# A nanobody interface on a NIPSNAP family protein

## The covered surface

The nanobody covered a surface of its target, a NIPSNAP family protein from Acetobacteraceae, where β-strands met a helix and neighbouring loops. The structures and outcomes described here were all computed, and none was tested experimentally.

Target sequence: MIHELRIYHCISGRLPNLLRRFETITLDLWKKHGIRQAGFWTVAIGDSNQDLYYLLEWESLAERETKWAAFQADPEWIAKRAETEKDGAIVATISNLILQPTSFSSVKWRRPTAPALGLPPSSPGQRKAGRRAAESVVGWAAKPSGTRPARRSPP

Starting nanobody: QVQLVESGGGLVQPGGSLRLSCAASGSDLRLVATGWYRQAPGKQRELVAHIFSNGNTEYADSVKGRFTISRDNAKNTVYLQMNSLKPEDTAVYYCNEIRQPSNGRYTDEDGLYSSWGQGTQVTVSS

Modelled complex:
């Protein structure tokens, strides 16, 4: 198991647009593609209040390669992302790290305990730790094609 | 420019062993993740093993306990020791390198780059 910490550095003033896109679009598309998230944070004290931090969980780099590419190539994602950016780009740059949790880490995936009469959650990835707590806030790459269009998913 | 050159493939009987090598130039394998993938005819390419820059490893379930990935930093080379080979291990084995952009910030949504070798054939047949 690996984690990916991603940091979206928004264009000044555009973080609210990013958060709305996560909440209304990206989370559902990640569920469609089986992409599991482990938490999302805005910066309360730090160098920039325009950054979004989020953590993804992958079983392997191979899972990441396959699922992230499929998400980026999804025509529904491409169309909906483009609509959200009709008034300009939202994120200027991205940073990421591929991380491995240590055995002593107390920060783990929290599976929601399903309180509703023992019904199992229908979430993709089957109760991966932490996924439910942050499912309403999921990450976008700010610009799937950025200033490097060759990396943008679909033509 | 990154180049990955695989070697060590061949024909082997079931239960036998092979050691694959992946020599890298144009990158420092201590700074990247390096792996082995395989593709059998008519099938999708699948993960075999990775070694991360910190030295930690991951394996596909189908090869755990039989295959070992390792890195020789002095030779900038990654190895795959394959033991107890089975006919279902028959495939072209590809070396792969996964790295970040050099400046740590990027405009591209993916954030990781892959480079691939040309592959080496492994055939397990009686």
């Amino acid at each position: 198991m690996i984690h990916e910490l991603r940091i979206y550095h928004c264009i000044s003033g555009r973080l609210p647009n990013l958060l709305r896109r996560f909440e209304t679009i990206t989370l559902d598309l990640w569920k469609k593609h089986g992409i599991r998230q482990a938490g999302f944070w805005t910066v309360a004290i730090g160098d920039s209040n325009q950054d979004l931090y989020y953590l993804l969980e992958w079983e392997s780099l191979a899972e990441r390669e396959t699922k992230w590419a499929a998400f980026q190539a999804d025509p529904e994602w491409i169309a909906k992302r483009a609509e959200t950016e009709k008034d300009g780009a939202i994120v200027a740059t991205i940073s990421n790290l591929i991380l491995q949790p240590t055995s002593f880490s107390s920060v783990k995936w929290r599976r929601p305990t399903a309180p509703a009469l023992g019904l199992p959650p229908s979430s993709p990835g089957q109760r991966k730790a932490g996924r439910r707590a942050a499912e309403s806030v999921v990450g976008w790459a700010a610009k799937p094609s950025g200033t490097r269009p060759a990396r943008r998913s679909p033509p | 420019q990154v180049q990955l050159v695989e070697s060590g493939g061949g024909l082997v009987q079931p239960g036998g062993s092979l050691r694959l090598s992946c020599a890298a130039s144009g990158s420092d394998l201590r700074l990247v993740a390096t792996g082995w993938y395989r593709q059998a005819p008519g099938k999708q390419r699948e993960l075999v093993a990775h070694i991360f820059s910190n030295g930690n490893t991951e394996y596909a379930d189908s090869v755990k306990g039989r295959f070992t990935i390792s890195r020789d930093n002095a030779k900038n080379t990654v190895y795959l020791q394959m033991n107890s080979l089975k006919p279902e291990d028959t495939a072209v084995y590809y070396c792969n390198e996964i790295r970040q952009p050099s400046n740590g910030r990027y405009t591209d949504e993916d954030g990781l780059y892959s480079s691939w070798g040309q592959g080496t054939q492994v055939t397990v047949s009686s």

Residues are numbered sequentially along each chain, without an antibody numbering scheme. In the starting model, binder His50, Phe52 and Ile98 gathered around Leu61 of the target helix, while binder Asn54 and Asn56 hydrogen-bonded to target Gln100. The long CDR3 loop followed the target strand from Thr93 to Ile98 and reached its Arg6, Arg64 and Arg151. Each step mutated the reference, meaning the best design up to that point.

## The target helix and adjoining strands

Step 1 changed binder isoleucine 98 to alanine and leucine 112 to phenylalanine, and my guess from the prediction is that this greatly weakened binding. Ile98 had rested against target Leu61, and Leu112 against target Arg64 and Ile98. The variant could not be placed reliably. Alanine may have left a gap, or the ring may have crowded its neighbours, but the two effects were not separable.

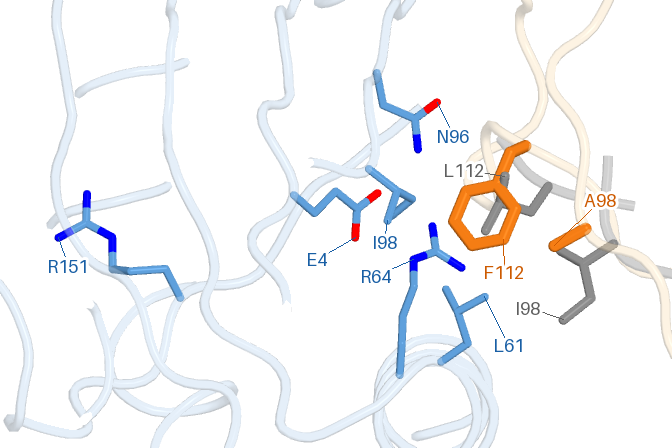
Binder isoleucine 98 to alanine and leucine 112 to phenylalanine near target Leu61, Arg64 and Ile98, with old side chains gray, new ones orange and target residues blue. Dashes in these pictures mark polar contacts in a single prediction; the text goes by what most predictions agree on, which may be fewer bonds.

Following step 2, binder arginine 105 to glutamate and tyrosine 113 to arginine, the nanobody was predicted to bind more weakly. Arg105 had hydrogen-bonded to target His9 and Thr93, whereas the shorter, oppositely charged glutamate made no lasting contact. Neither residue at 113 engaged the target steadily. The binder moved and lost hydrogen bonds to target Ile94, Ser95 and Asn96, suggesting that the pair loosened CDR3 from the strand.

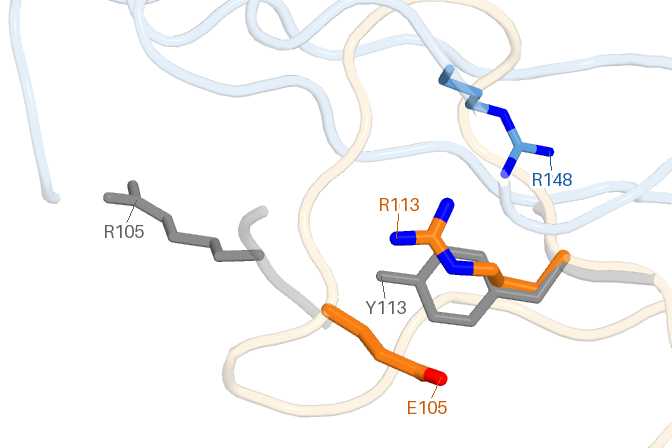
Binder arginine 105 to glutamate and tyrosine 113 to arginine, with target Arg148 and the old binder superimposed on the new pose.

In comparison to the reference, the step 3 binder, carrying phenylalanine 52 to tryptophan and asparagine 56 to tyrosine, showed a large loss of predicted affinity. Phe52 had lain against target Leu61, and Asn56 had hydrogen-bonded to target Gln100. No dependable arrangement emerged, perhaps because the larger aromatic groups overfilled this part of CDR2.

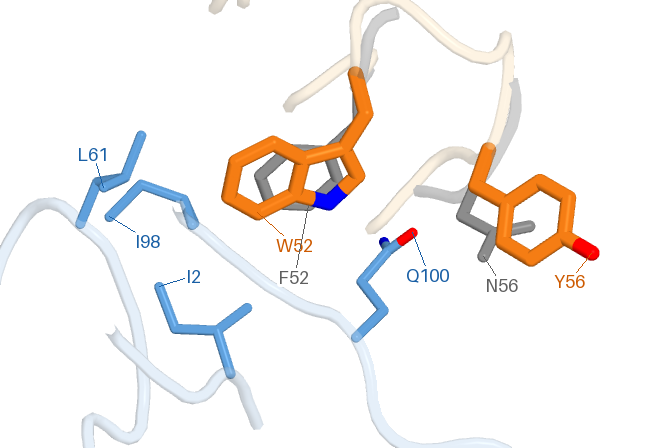
Binder phenylalanine 52 to tryptophan and asparagine 56 to tyrosine near target Leu61 and Gln100.

In the step 4 variant, binder leucine 112 to arginine, modelled recognition of the target was poorer than in the reference, and its position was uncertain. Leucine had offered a compact nonpolar surface to target Ile98 and Arg64. A long, positively charged side chain probably suited neither the hydrocarbon of the first nor the like charge of the second.

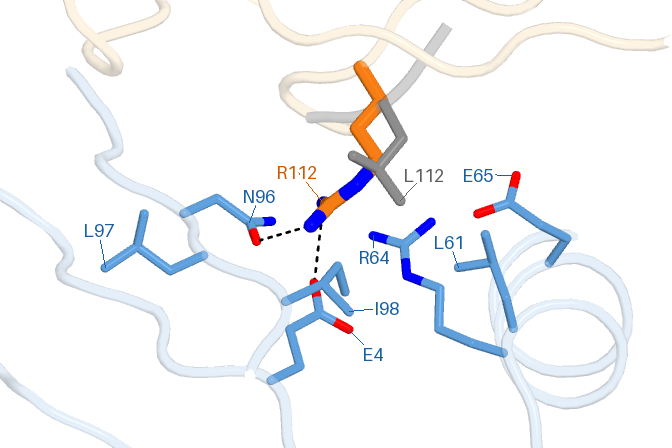
Binder leucine 112 to arginine near target Arg64 and Ile98.

Step 5 combined binder phenylalanine 52 to valine with leucine 112 to isoleucine, which I expect weakened binding substantially. The contacts with target Leu61, Arg64 and Ile98 gave way to an unresolved placement. Both replacements were hydrophobic but branched close to the backbone, so shape seemed to matter at one or both sites.

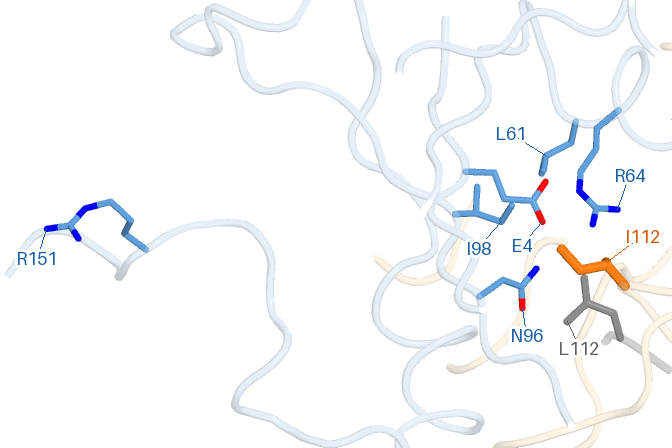
Binder leucine 112 to isoleucine near target Leu61, Arg64 and Ile98.

## Around target Arg6, Arg64 and Leu61

After step 6, binder glutamate 109 to aspartate and glycine 111 to histidine, computed binding was much weaker. Glu109 had bonded to target Gln72 and, through its backbone, to target Arg6, while Gly111 had only grazed target Asn96. The variant found no trustworthy position. Aspartate kept the charge but shortened the reach, and histidine added bulk where there had been no side chain, so either could have disturbed the loop.

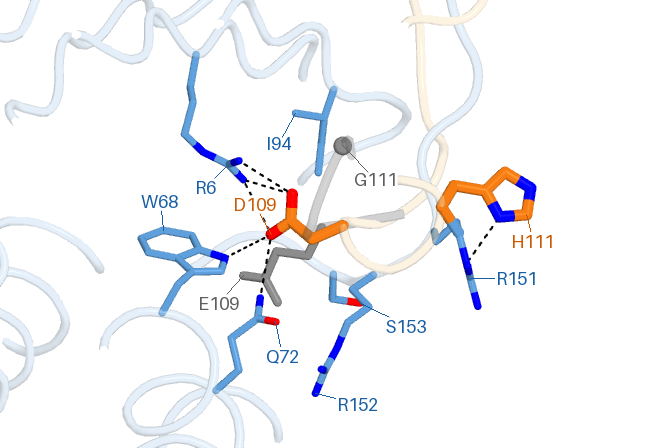
Binder glutamate 109 to aspartate and glycine 111 to histidine near target Arg6, Trp68 and Gln72.

Relative to the reference, binder leucine 112 to aspartate in step 7 brought a large fall in predicted affinity. An acid might seem a natural partner for target Arg64, yet the complex could not be modelled with confidence. The short carboxylate presumably could not replace leucine's nonpolar contact with target Ile98 and the Arg64 side chain.

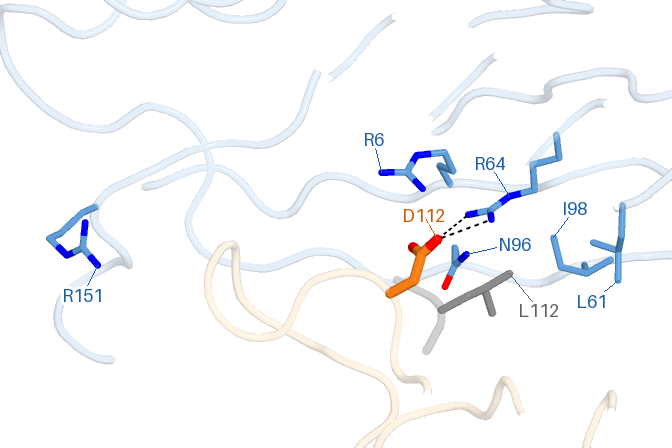
Binder leucine 112 to aspartate near target Arg64 and Ile98.

In the step 8 variant, binder phenylalanine 52 to glutamine, predicted recognition was far poorer than in the reference. No reliable binding mode remained. This single mutation isolated position 52 and suggested that a flexible, polar amide was a poor substitute for a flat hydrophobic ring against target Leu61.

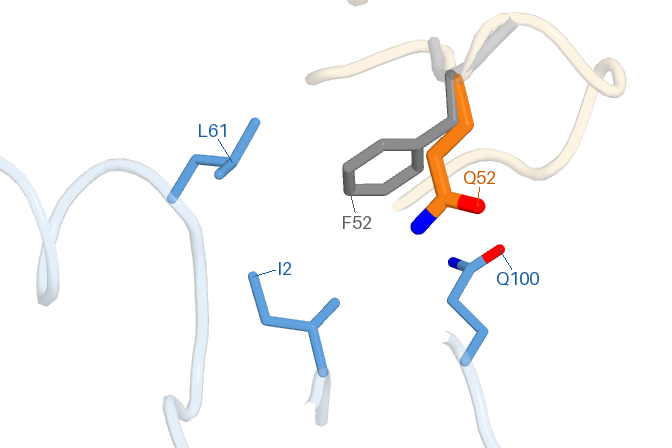
Binder phenylalanine 52 to glutamine near target Leu61 and Gln100, with the variant superimposed on the earlier design's pose.

Step 9 changed binder aspartate 110 to glutamine and leucine 112 to glutamate, and my reading of the model is that binding weakened. Asp110 had formed salt bridges with target Arg64 and Arg151, and backbone hydrogen bonds with target Arg6 and Arg64. The neutral glutamine held none of these. Glu112 did form a salt bridge with target Arg64, but gave up leucine's packing, and the repositioned binder lost the bond from its Glu109 to target Arg6. Relocating the charge apparently did not compensate.

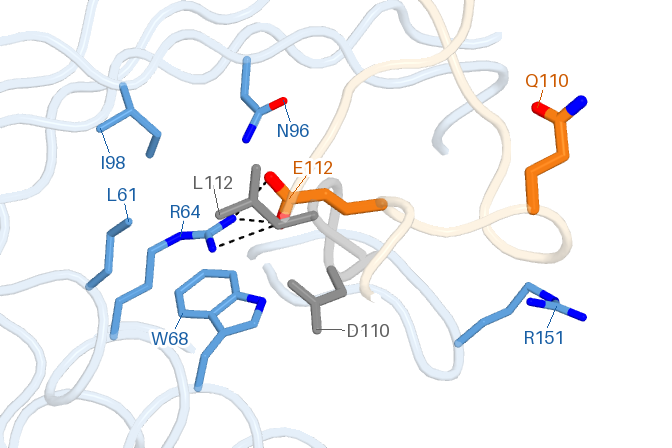
Binder aspartate 110 to glutamine and leucine 112 to glutamate near target Arg64, Ile98 and Arg151.

With binder threonine 107 to serine and leucine 112 to phenylalanine in step 10, the nanobody was expected to bind more weakly. Thr107 had brushed target Ala92 and Thr93, and serine brushed only Ala92. Phe112 kept leucine's partners and also reached target Asn96. However, the binder shifted, losing hydrogen bonds from its Gln100 to target Asn96 and from its Asp110 to target Arg6. The larger ring may have displaced the loop, although serine could also have contributed.

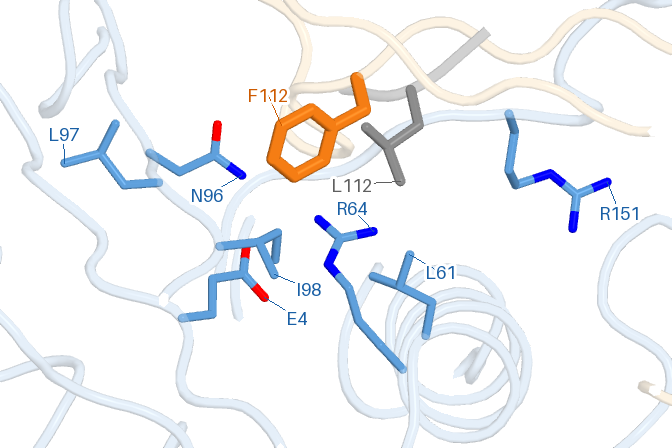
Binder leucine 112 to phenylalanine near target Arg64, Asn96 and Ile98.

Compared with the reference, the step 11 binder, carrying phenylalanine 52 to glycine, showed a steep loss of computed affinity and no settled placement. Glycine removed the ring that had covered target Leu61. Together with the glutamine result, this pointed to a need for substantial nonpolar surface here.

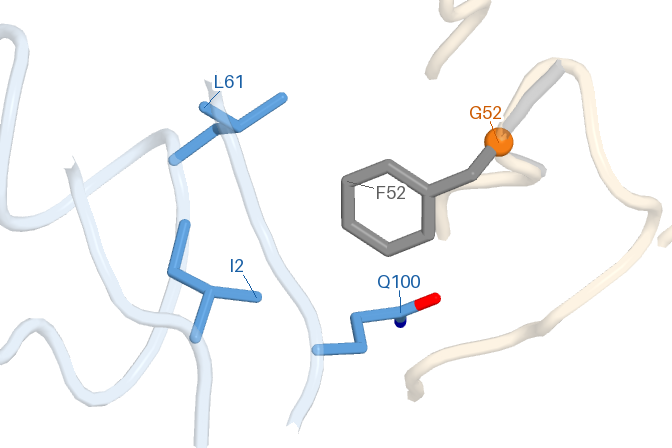
Binder phenylalanine 52 to glycine near target Leu61, with the variant superimposed on the earlier design's pose.

## CDR3 along the target strand, and its surroundings

In the step 12 variant, binder tyrosine 106 to threonine and tyrosine 113 to leucine, predicted recognition was improved over the reference, and both mutations were carried forward. Thr106 kept the backbone hydrogen bond to target Ile94 but lacked tyrosine's side-chain contacts with target Ile94, Ser95 and Asn96. Leu113, like its predecessor, had no persistent partner. As the binder moved, its Leu112 met target Asn96 and its Gln100 lost a hydrogen bond to that residue. These contacts did not explain the gain.

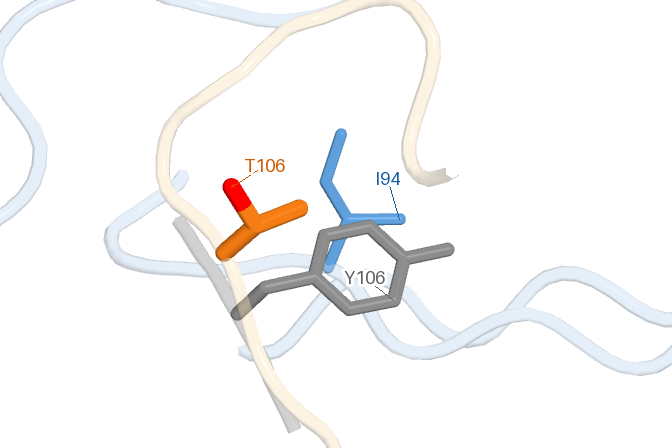
Binder tyrosine 106 to threonine beside target Ile94, with the old binder superimposed on the new pose.

Step 13 changed binder glycine 111 to phenylalanine, which I expect greatly weakened binding. The ring pressed against target Asn96, which glycine had hardly reached. The binder shifted, however, and lost the backbone bonds from its Asp110 to target Arg6 and Arg64, along with a salt bridge from its Arg45 to target Glu65. As with histidine earlier, the loop may have lacked the room or backbone freedom for a bulky residue.

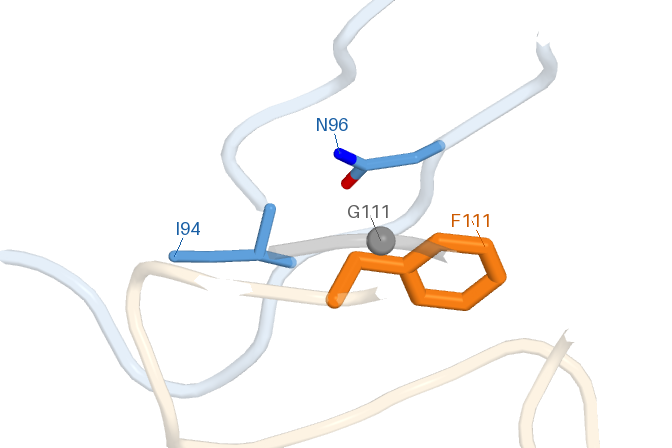
Binder glycine 111 to phenylalanine near target Ile94 and Asn96.

Following step 14, binder threonine 106 to tyrosine, the nanobody was predicted to bind more strongly and became the reference. The restored tyrosine kept the backbone bond to target Ile94, lay across Ile94 and Ser95, and hydrogen-bonded to target Asn96. In the adjusted complex, binder Gln100 and Gly111 also gained bonds to target Asn96, although binder Arg105 lost its bond to target His9 and binder Leu112 withdrew from Asn96. A broad ring with a polar tip seemed to suit this strand, implying that the gain in step 12 had come from Leu113.

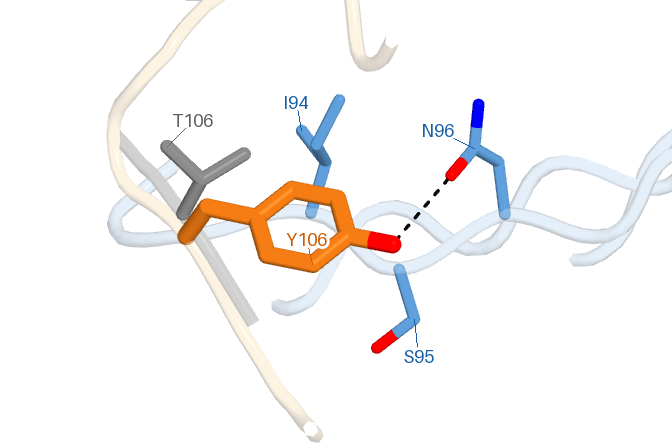
Binder threonine 106 to tyrosine beside target Ile94, Ser95 and Asn96.

Against this reference, binder alanine 33 to methionine with leucine 113 to proline in step 15 produced a large loss of predicted affinity. Ala33, in CDR1, had only skimmed target Leu61, and Leu113 had made no regular contact. The variant's placement was unreliable. Methionine may have crowded the residues around target Leu61, or proline may have constrained the CDR3 backbone.

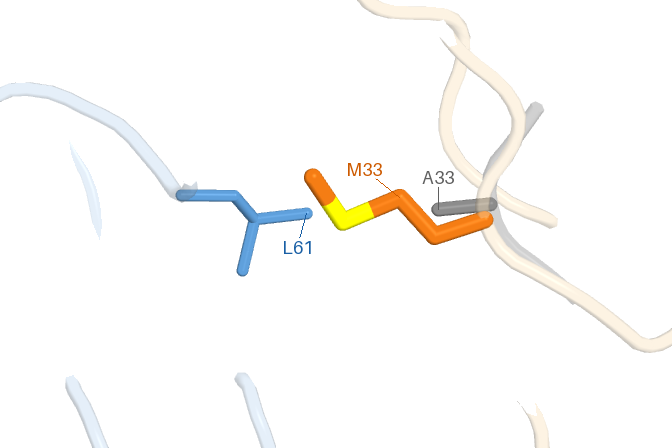
Binder alanine 33 to methionine near target Leu61, with the variant superimposed on the earlier design's pose.

## What the target asked of a binder

The best design was the one from step 14.

Final nanobody: QVQLVESGGGLVQPGGSLRLSCAASGSDLRLVATGWYRQAPGKQRELVAHIFSNGNTEYADSVKGRFTISRDNAKNTVYLQMNSLKPEDTAVYYCNEIRQPSNGRYTDEDGLLSSWGQGTQVTVSS

It differed from the start only by tyrosine 113 to leucine, yet was predicted to bind far better, with moderate confidence in the modelled interface. Because Leu113 made no steady target contact, its benefit was presumably indirect, perhaps through the conformation of CDR3.

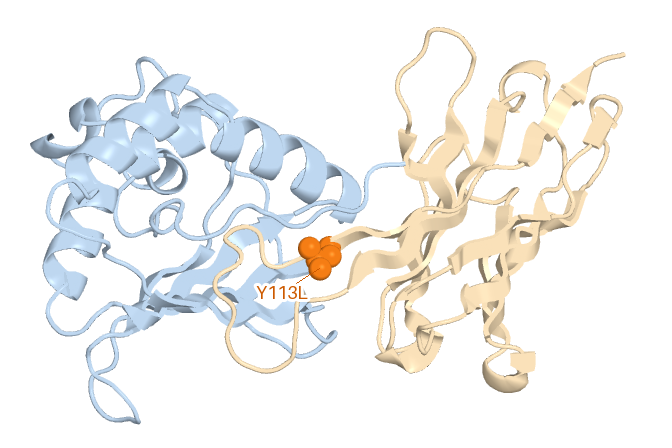
The final complex, with the target pale blue, the binder pale orange and the side chain that differs from the start shown as orange spheres.

The predictions favored nonpolar cover for target Leu61, provided by binder Phe52 alongside Ile98, and leucine at binder 112 against target Arg64 and Ile98. Along the target strand, they favored binder Tyr106, which combined backbone pairing, packing and a side-chain hydrogen bond, with leucine at 113. The best design also retained binder Asp110 opposite target Arg64, Glu109 near target Arg6 and Arg81, Arg105 against target His9 and Thr93, and Asn56 beside target Gln100, although these were only ever mutated in pairs.

The models argued against a polar or absent side chain at binder 52, charge at 112 and bulk at 111. They also disfavored adding a local contact when it came at the expense of the CDR3 backbone hydrogen bonds to target Arg6 and Arg64.